Edits to a nanobody directed at a bacterial plasmid stabilization protein

Target, plasmid stabilization protein: MVRLSRRAEKALLVLDARLQERVKEAIRELAGSPLSGKKLKGQFEGLRSYRLGPLRIVYRFTKDWLEVAFVDYRKDVYR

Starting nanobody (both chains numbered sequentially): QVQLQESGGGLVQPGGSLTLSCAASGYGASKLTGGWFRQAPGKENEGVAAISSSGSRTTYADSVKGRFTISRDNAKDTVYLRMNSLKPEDTAIYYCASSRDLILSRLFWDYWGQGTQVTVSS

Backbone model:
Amino acid sequence: MVRLSRRAEKALLVLDARLQERVKEAIRELAGSPLSGKKLKGQFEGLRSYRLGPLRIVYRFTKDWLEVAFVDYRKDVYR
Amino acid sequence: QVQLQESGGGLVQPGGSLTLSCAASGYGASKLTGGWFRQAPGKENEGVAAISSSGSRTTYADSVKGRFTISRDNAKDTVYLRMNSLKPEDTAIYYCASSRDLILSRLFWDYWGQGTQVTVSS
């Protein structure tokens, strides 16, 4: 089961159509392979990051669900 | 092409119950995930519940868990939303939708009905 946070949903809405579709497909792939992303540390401990071109998908999961916490451009997020 | 038609909306008192129906037609309708979304005045469209094509898996928004039940009858190509313990906050236009995904986000849904109004008087 997959959910998107409001922040993640808003981020997808502003992407161009091609990039939006790439992110959607990556989310589907993560639902089947949730260990694919790299574990994050510090303020994002407990979350994982999956790289997709200029973007990353930051998410967490349990046995029963995966939640996309946010999607943003790499290197802009930690300022 | 899948076409969706909601029914069962109306006016109900707080604490009441209502069941919405979503009749689907078109090729492949029974192979799609069914879902319910809602939009209250001045608010964004939000996911309420979704059910897999077989009916074996369901998901709910936190705000409706324990009160709402999604189900389906694939012989009739119909998805249902049984709403119990209704609150004024549940007042909205309810839309059914269909998708290939079991993901409770409006962005993943391809086919939409026209909506049915549910009003819970306070």
């Amino acid at each position: 089961m997959v959910r998107l946070s409001r922040r993640a949903e808003k981020a997808l809405l502003v992407l161009d159509a091609r990039l939006q579709e790439r992110v959607k497909e990556a989310i589907r792939e993560l639902a089947g392979s949730p260990l694919s992303g790299k574990k994050l540390k510090g303020q994002f401990e407990g979350l994982r990051s999956y790289r997709l071109g200029p973007l990353r998908i930051v998410y967490r999961f349990t046995k029963d669900w995966l939640e996309v916490a946010f999607v943003d451009y790499r290197k802009d997020v930690y300022r | 092409q899948v076409q969706l038609q909601e029914s069962g909306g109306g006016l109900v008192q707080p604490g009441g119950s209502l069941t919405l129906s979503c009749a689907a037609s078109g090729y492949g309708a029974s192979k799609l995930t069914g879902g319910w979304f809602r939009q209250a005045p001045g608010k964004e469209n939000e996911g309420v519940a979704a059910i897999s094509s077989s009916g074996s898996r369901t998901t709910y928004a936190d705000s409706v868990k324990g009160r709402f039940t999604i189900s389906r009858d694939n012989a009739k190509d119909t998805v249902y939303l049984r709403m119990n313990s209704l609150k004024p906050e549940d007042t909205a236009i309810y839309y059914c939708a269909s998708s290939r995904d079991l993901i409770l986000s409006r962005l993943f849904w391809d086919y939409w009905g026209q909506g049915t109004q549910v009003t819970v008087s306070s």

All structures and outcomes below were computed, and none was measured in an assay.

(1) With tryptophan in place of the binder's Arg100 and tyrosine in place of Ser105, both in CDR3, interaction with the target was predicted to be disfavoured. Arg100 had lain near the like-charged target Arg28, while Ser105 had rested against target Leu4 and hydrogen-bonded to target Glu9. The mutant could not be placed reliably; one possibility is that tyrosine was too bulky for the serine's site. The starting design remained the reference, against which the next mutant was judged.

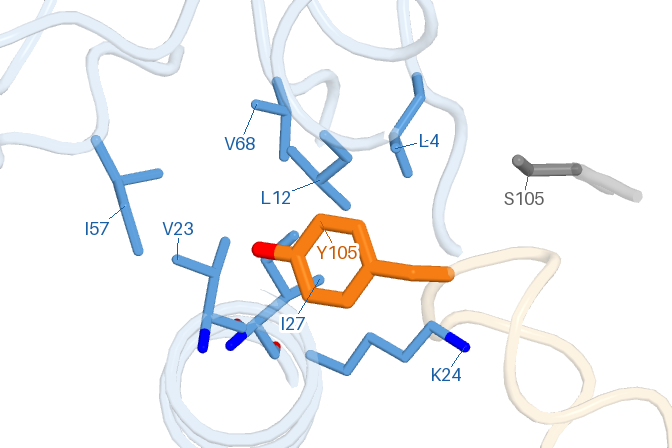
Tyrosine in place of Ser105, laid onto the earlier pose near target Leu4, Leu12, Lys24 and Ile27, with the old side chain gray, the new one orange and target residues blue. Dashes in these pictures mark polar contacts in a single prediction; the discussion ignores those that don't recur across predictions.

(2) Phenylalanine in place of both Leu102 and Trp109, in CDR3, looked like an upgrade in predicted binding. Binder position 102 only grazed target Val2 before and after, and position 109 made no lasting target contact with either side chain. These contacts did not explain the gain. Both edits were carried forward into a new reference.

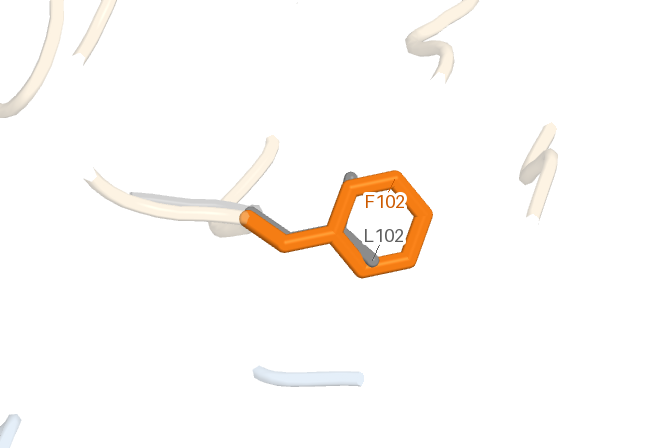
Phenylalanine in place of Leu102, with no target residue near enough to be drawn.

(3) In the mutant with valine in place of Thr59, in CDR2, and methionine in place of Leu104, in CDR3, predicted recognition of the target was about equal to that of the reference. Valine, similar in shape to threonine, kept the contact with target Met1. Met104 formed a backbone-to-backbone hydrogen bond with target Val2, which the reference's leucine had only brushed, but binder Arg106 lost its salt bridge to target Glu9. Gain and loss may have cancelled, and neither edit was kept.

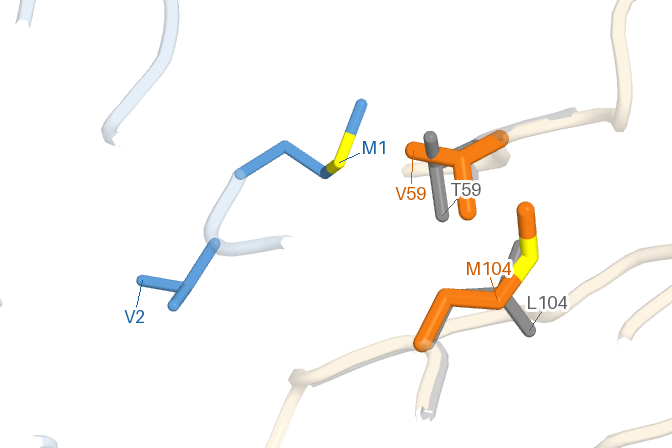
Methionine in place of Leu104 and valine in place of Thr59, with target Met1 and Val2.

(4) Swapping in glycine for Arg100 and phenylalanine for Arg106, in CDR3, gave a much weaker predicted binder, with no dependable pose. Glycine removed a positive charge near target Arg28, but phenylalanine could not replace the salt bridge from Arg106 to target Glu9. Loss of that pairing, or a more flexible loop, may have been responsible. The reference stood.

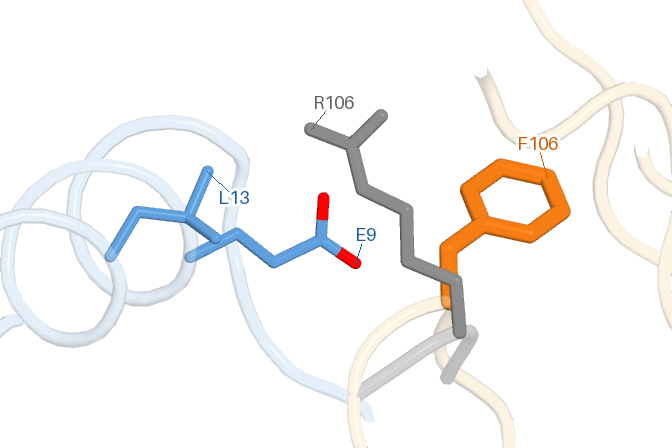
Phenylalanine in place of Arg106, with target Glu9 and Leu13.

(5) With glycine in place of Arg57, in CDR2, and tyrosine in place of Leu107, in CDR3, the binder plausibly bound worse, according to the prediction. Arg57 had scarcely reached target Met1. Leu107 had nestled against the target's helical Glu9, Leu12 and Leu13, with a backbone hydrogen bond to target Lys24. The mutant's pose was uncertain, perhaps because a rigid, hydroxyl-bearing ring fitted this site less well than an aliphatic chain. Both edits were dropped.

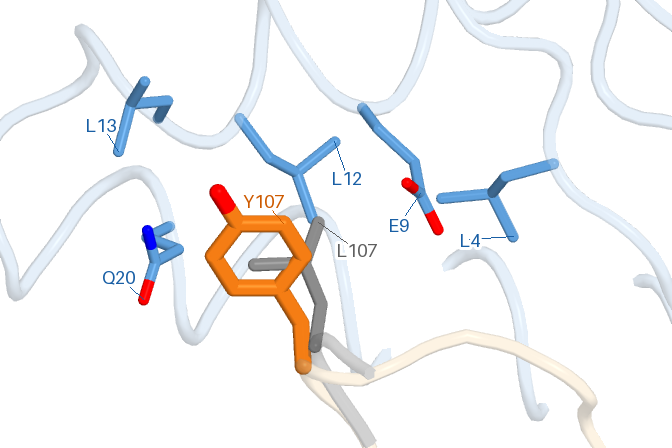
Tyrosine in place of Leu107, with target Leu4, Glu9, Leu12, Leu13 and Gln20.

(6) Phenylalanine in place of Leu104, with methionine in place of Leu107, appeared to improve predicted binding. Where leucine had only skimmed target Val2, Phe104 hydrogen-bonded to it backbone to backbone and lay against target Met1 and Arg3. Its broad ring plausibly covered the nonpolar parts of these strand residues. Met107 kept target Leu13 and the bond to Lys24, exchanging Glu9 and Leu12 for Gln20, while binder Ser105 gained packing against target Leu4. This mutant became the reference.

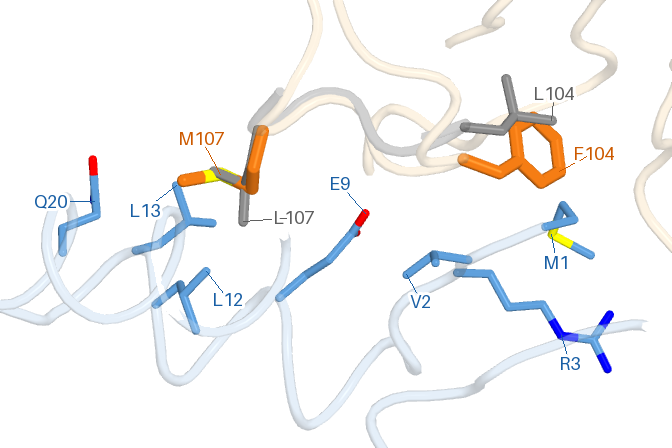
Methionine in place of Leu107 and phenylalanine in place of Leu104, with target Met1, Val2, Arg3, Glu9, Leu12, Leu13 and Gln20.

(7) With aspartate in place of Arg100 and serine in place of Phe104, the modelled interaction was strongly disfavoured. An acid might have been expected to complement target Arg28, but no trustworthy pose emerged. Serine lacked the ring that had covered target Met1 and Arg3, so any benefit of the charge reversal could have been masked. Neither edit was retained.

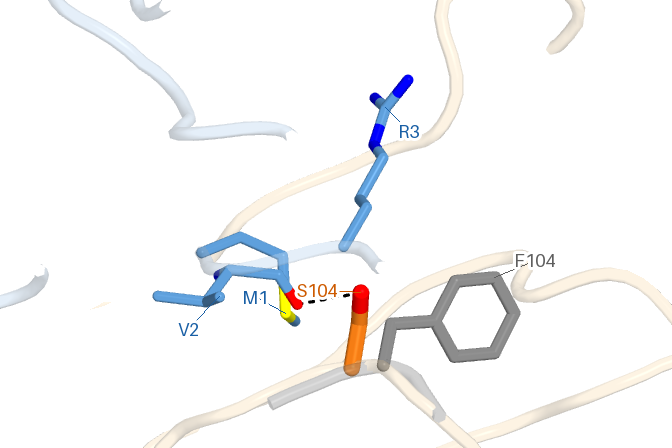
Serine in place of Phe104, with target Met1, Val2 and Arg3.

(8) Glutamate in place of Asp101, in CDR3, with histidine in place of Phe102, looked like a downgrade in computed binding. The longer acid preserved both the packing and the salt bridge with target Arg28. Phe102 leaned on target Met1 in the current reference; the more polar histidine gave up this contact and made a backbone hydrogen bond with target Val2. Reduced nonpolar contact or the extra flexibility of glutamate could have been the cost. The reference was unchanged.

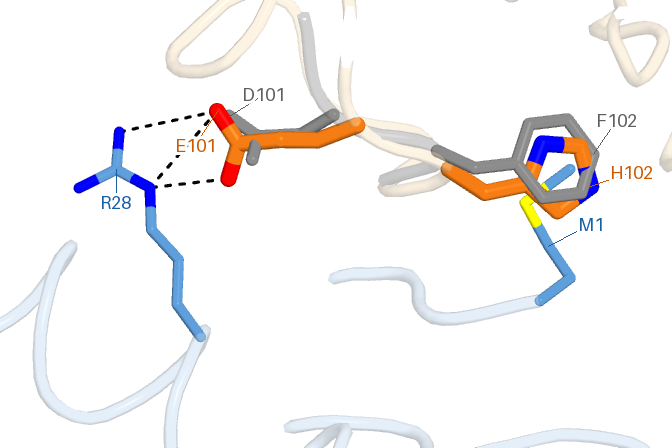
Histidine in place of Phe102 and glutamate in place of Asp101, with target Met1 and Arg28.

(9) In the mutant with leucine in place of Asp101 and tyrosine in place of Phe104, predicted recognition was far poorer than in the reference. Leu101 packed against target Val2 and Arg28 but could form no salt bridge. Tyr104 lost its packing on target Met1 and Arg3 and the bond to Val2. Binder Glu44, Ser105 and Met107 also lost contacts with target Lys10, Leu4 and Gln20, respectively. New links from binder Asp110 to target Arg28, Phe102 to target Val2 and Arg57 to target Asp64 evidently did not compensate, and the mutant was set aside.

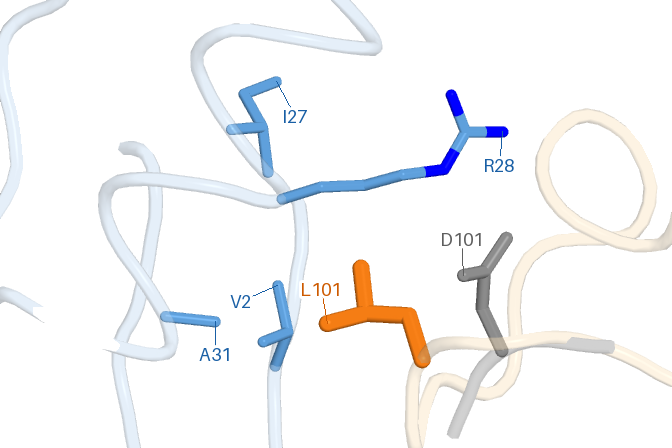
Leucine in place of Asp101, with target Val2, Ile27, Arg28 and Ala31.

(10) Swapping in glutamate for Arg100 and methionine for Phe108, in CDR3, left a much weaker binder in the prediction, without a settled pose. Phe108 had bridged the target's strand residue Leu4 and its helical Lys24, Ile27 and Arg28. A slender methionine may have filled that space poorly, although the charge reversal near target Arg28 could also have contributed. Both edits were discarded.

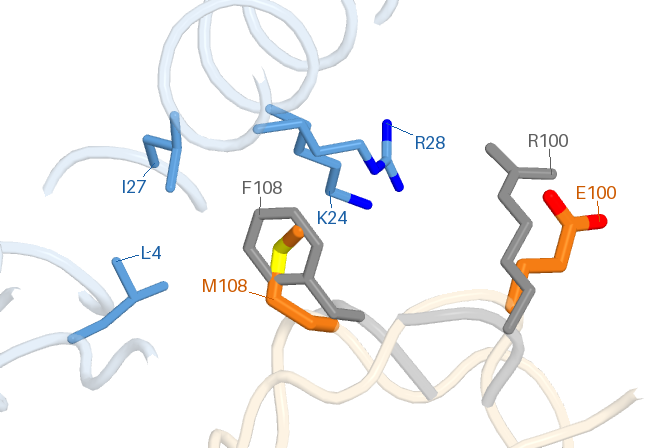
Methionine in place of Phe108 and glutamate in place of Arg100, with target Leu4, Lys24, Ile27 and Arg28.

(11) With lysine in place of Phe102 and tyrosine in place of Phe108, the binder was expected to bind far worse, and its position on the target was unresolved. Lysine put a charge where a ring had met target Met1. Tyrosine added a hydroxyl to the ring that had sat against target Leu4 and Ile27. Either edit could have introduced polarity where nonpolar contact was preferred. The reference was retained.

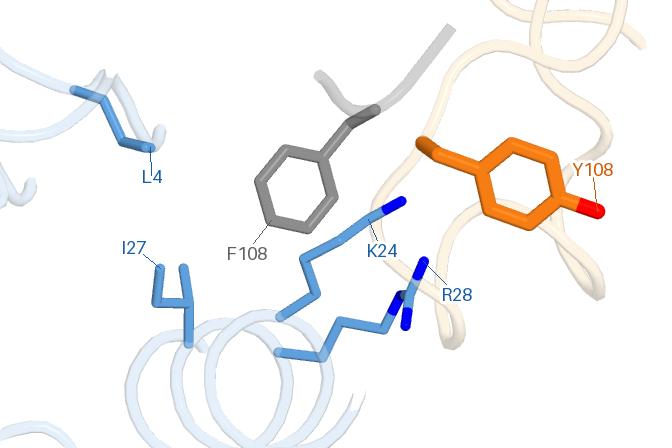
Tyrosine in place of Phe108, laid onto the earlier pose, with target Leu4, Lys24, Ile27 and Arg28.

(12) Tryptophan in place of Phe102, with leucine in place of Phe104, appeared to impair predicted binding severely. Trp102 still touched target Met1, and Leu104 kept both that contact and the backbone bond with target Val2. Only the packing against target Arg3 disappeared. This suggested a role for the ring at 104, though it hardly explained so large a decline. Neither edit was carried forward.

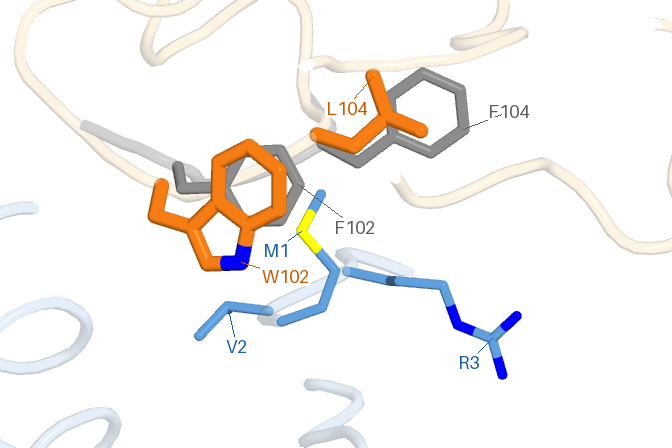
Leucine in place of Phe104 and tryptophan in place of Phe102, with target Met1, Val2 and Arg3.

(13) With leucine in place of Arg57 and valine in place of Phe102, interaction was computed to be heavily disfavoured. Position 57 stayed at the fringe of target Met1. Val102 kept its packing on that residue and added a backbone bond with target Val2, and binder Ile103 gained contact with target Arg28. Framework Glu44 of the binder lost its salt bridge to target Lys10, but the contacts otherwise offered little explanation. The reference stood.

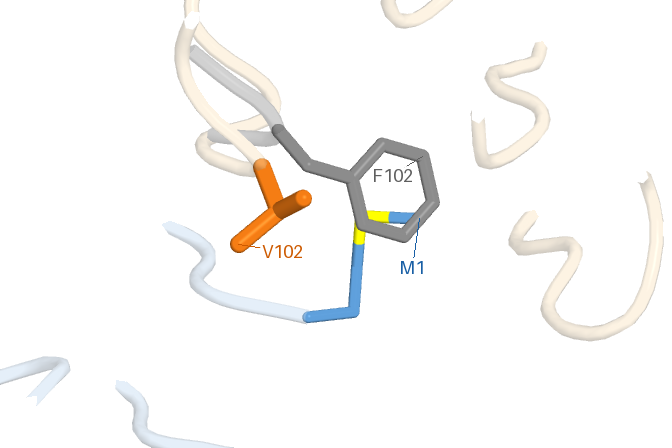
Valine in place of Phe102, with target Met1.

(14) Threonine in place of Ile103, in CDR3, with histidine in place of Phe104, looked like a large downgrade in modelled binding. Ile103 had packed against target Val2, and Phe104 against the flanking Met1 and Arg3. No credible pose was found, possibly because both edits made the surface facing this strand more polar. They were not adopted.

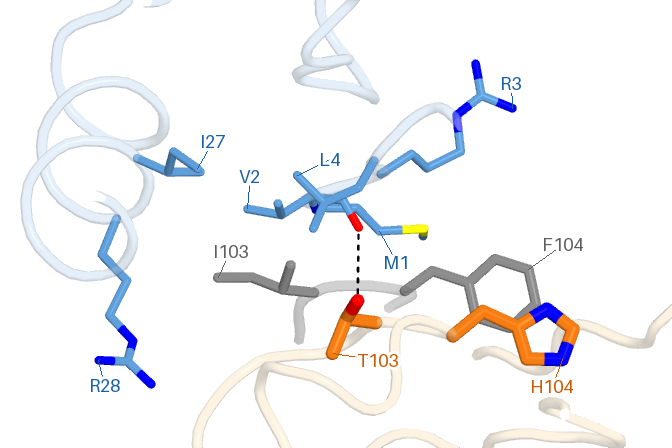
Threonine in place of Ile103 and histidine in place of Phe104, with target Met1, Val2, Arg3, Leu4, Ile27 and Arg28.

(15) In the mutant with methionine in place of Thr59 and leucine in place of Met107, predicted recognition was improved over the reference. Met59 packed against target Met1, as threonine had, but offered a longer nonpolar chain. The restored Leu107 released target Gln20 and regained Glu9 and Leu12, keeping Leu13 and the bond to Lys24. Binder Phe102 lost its packing on target Met1. A snugger fit to the helix may have helped, although the two edits were not separated. This mutant became the reference.

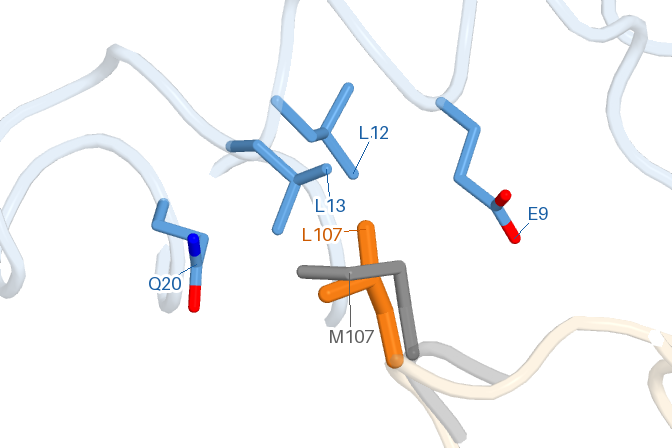
Leucine in place of Met107, with target Glu9, Leu12, Leu13 and Gln20.

(16) Swapping in isoleucine for both Met59 and Phe104 produced a much weaker predicted binder. Ile59 still packed against target Met1. Ile104, however, only grazed target Val2 and Arg3, losing the backbone bond and the ring's packing, and binder Ser105 lost contact with target Leu4. Hydrophobicity alone thus seemed insufficient at 104, where shape probably mattered too. Neither edit was kept.

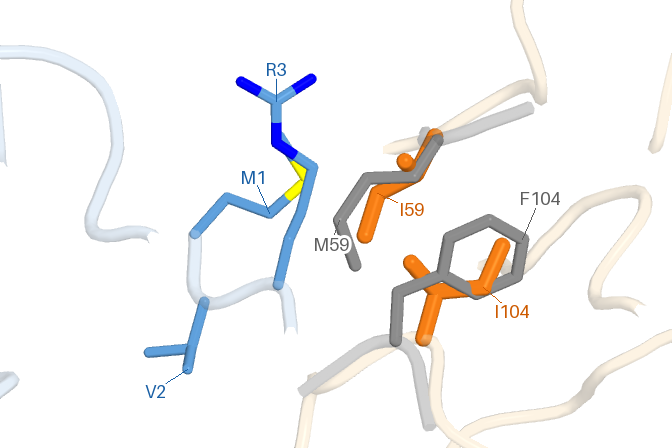
Isoleucine in place of both Phe104 and Met59, with target Met1, Val2 and Arg3.

Mutant 15 was the best design overall, carrying Met59, Phe102, Phe104 and Phe109 in place of the starting residues. It was predicted to bind far better than the starting nanobody, with moderate confidence in the modelled interface.

Final sequence: QVQLQESGGGLVQPGGSLTLSCAASGYGASKLTGGWFRQAPGKENEGVAAISSSGSRTMYADSVKGRFTISRDNAKDTVYLRMNSLKPEDTAIYYCASSRDFIFSRLFFDYWGQGTQVTVSS

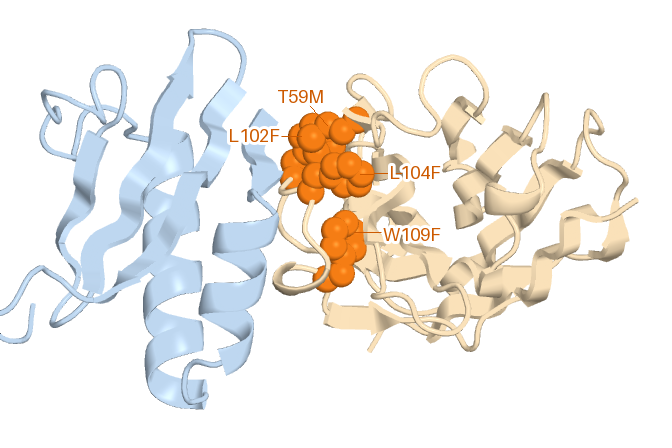
The final complex, with the target pale blue, the binder pale orange and side chains that differ from the start as orange spheres.

The predictions favoured a CDR3 spanning the target's first strand and neighbouring helices. Along the strand, they favoured binder Met59 against target Met1, a nonpolar Ile103 against target Val2, and Phe104 hydrogen-bonded to the Val2 backbone with its ring on target Arg3. Toward the helices, they favoured an aliphatic residue at 107, leucine in the best design, against target Leu12 and Leu13, and Phe108 among target Leu4, Lys24, Ile27 and Arg28. Binder Asp101 paired with target Arg28, while the small Ser105 and basic Arg106 engaged target Glu9.

The predictions argued against polar replacements at 102, 103 and 104, tyrosine at 105, 107 or 108, and loss of the salt-bridging charges at 101 and 106. Every mutant that replaced Phe102 or Phe104 fared worse, even with another hydrophobic residue. So did every mutant lacking Arg100, despite its like-charged neighbour on the target. Because edits always came in pairs, these preferences remain inferences about the individual positions.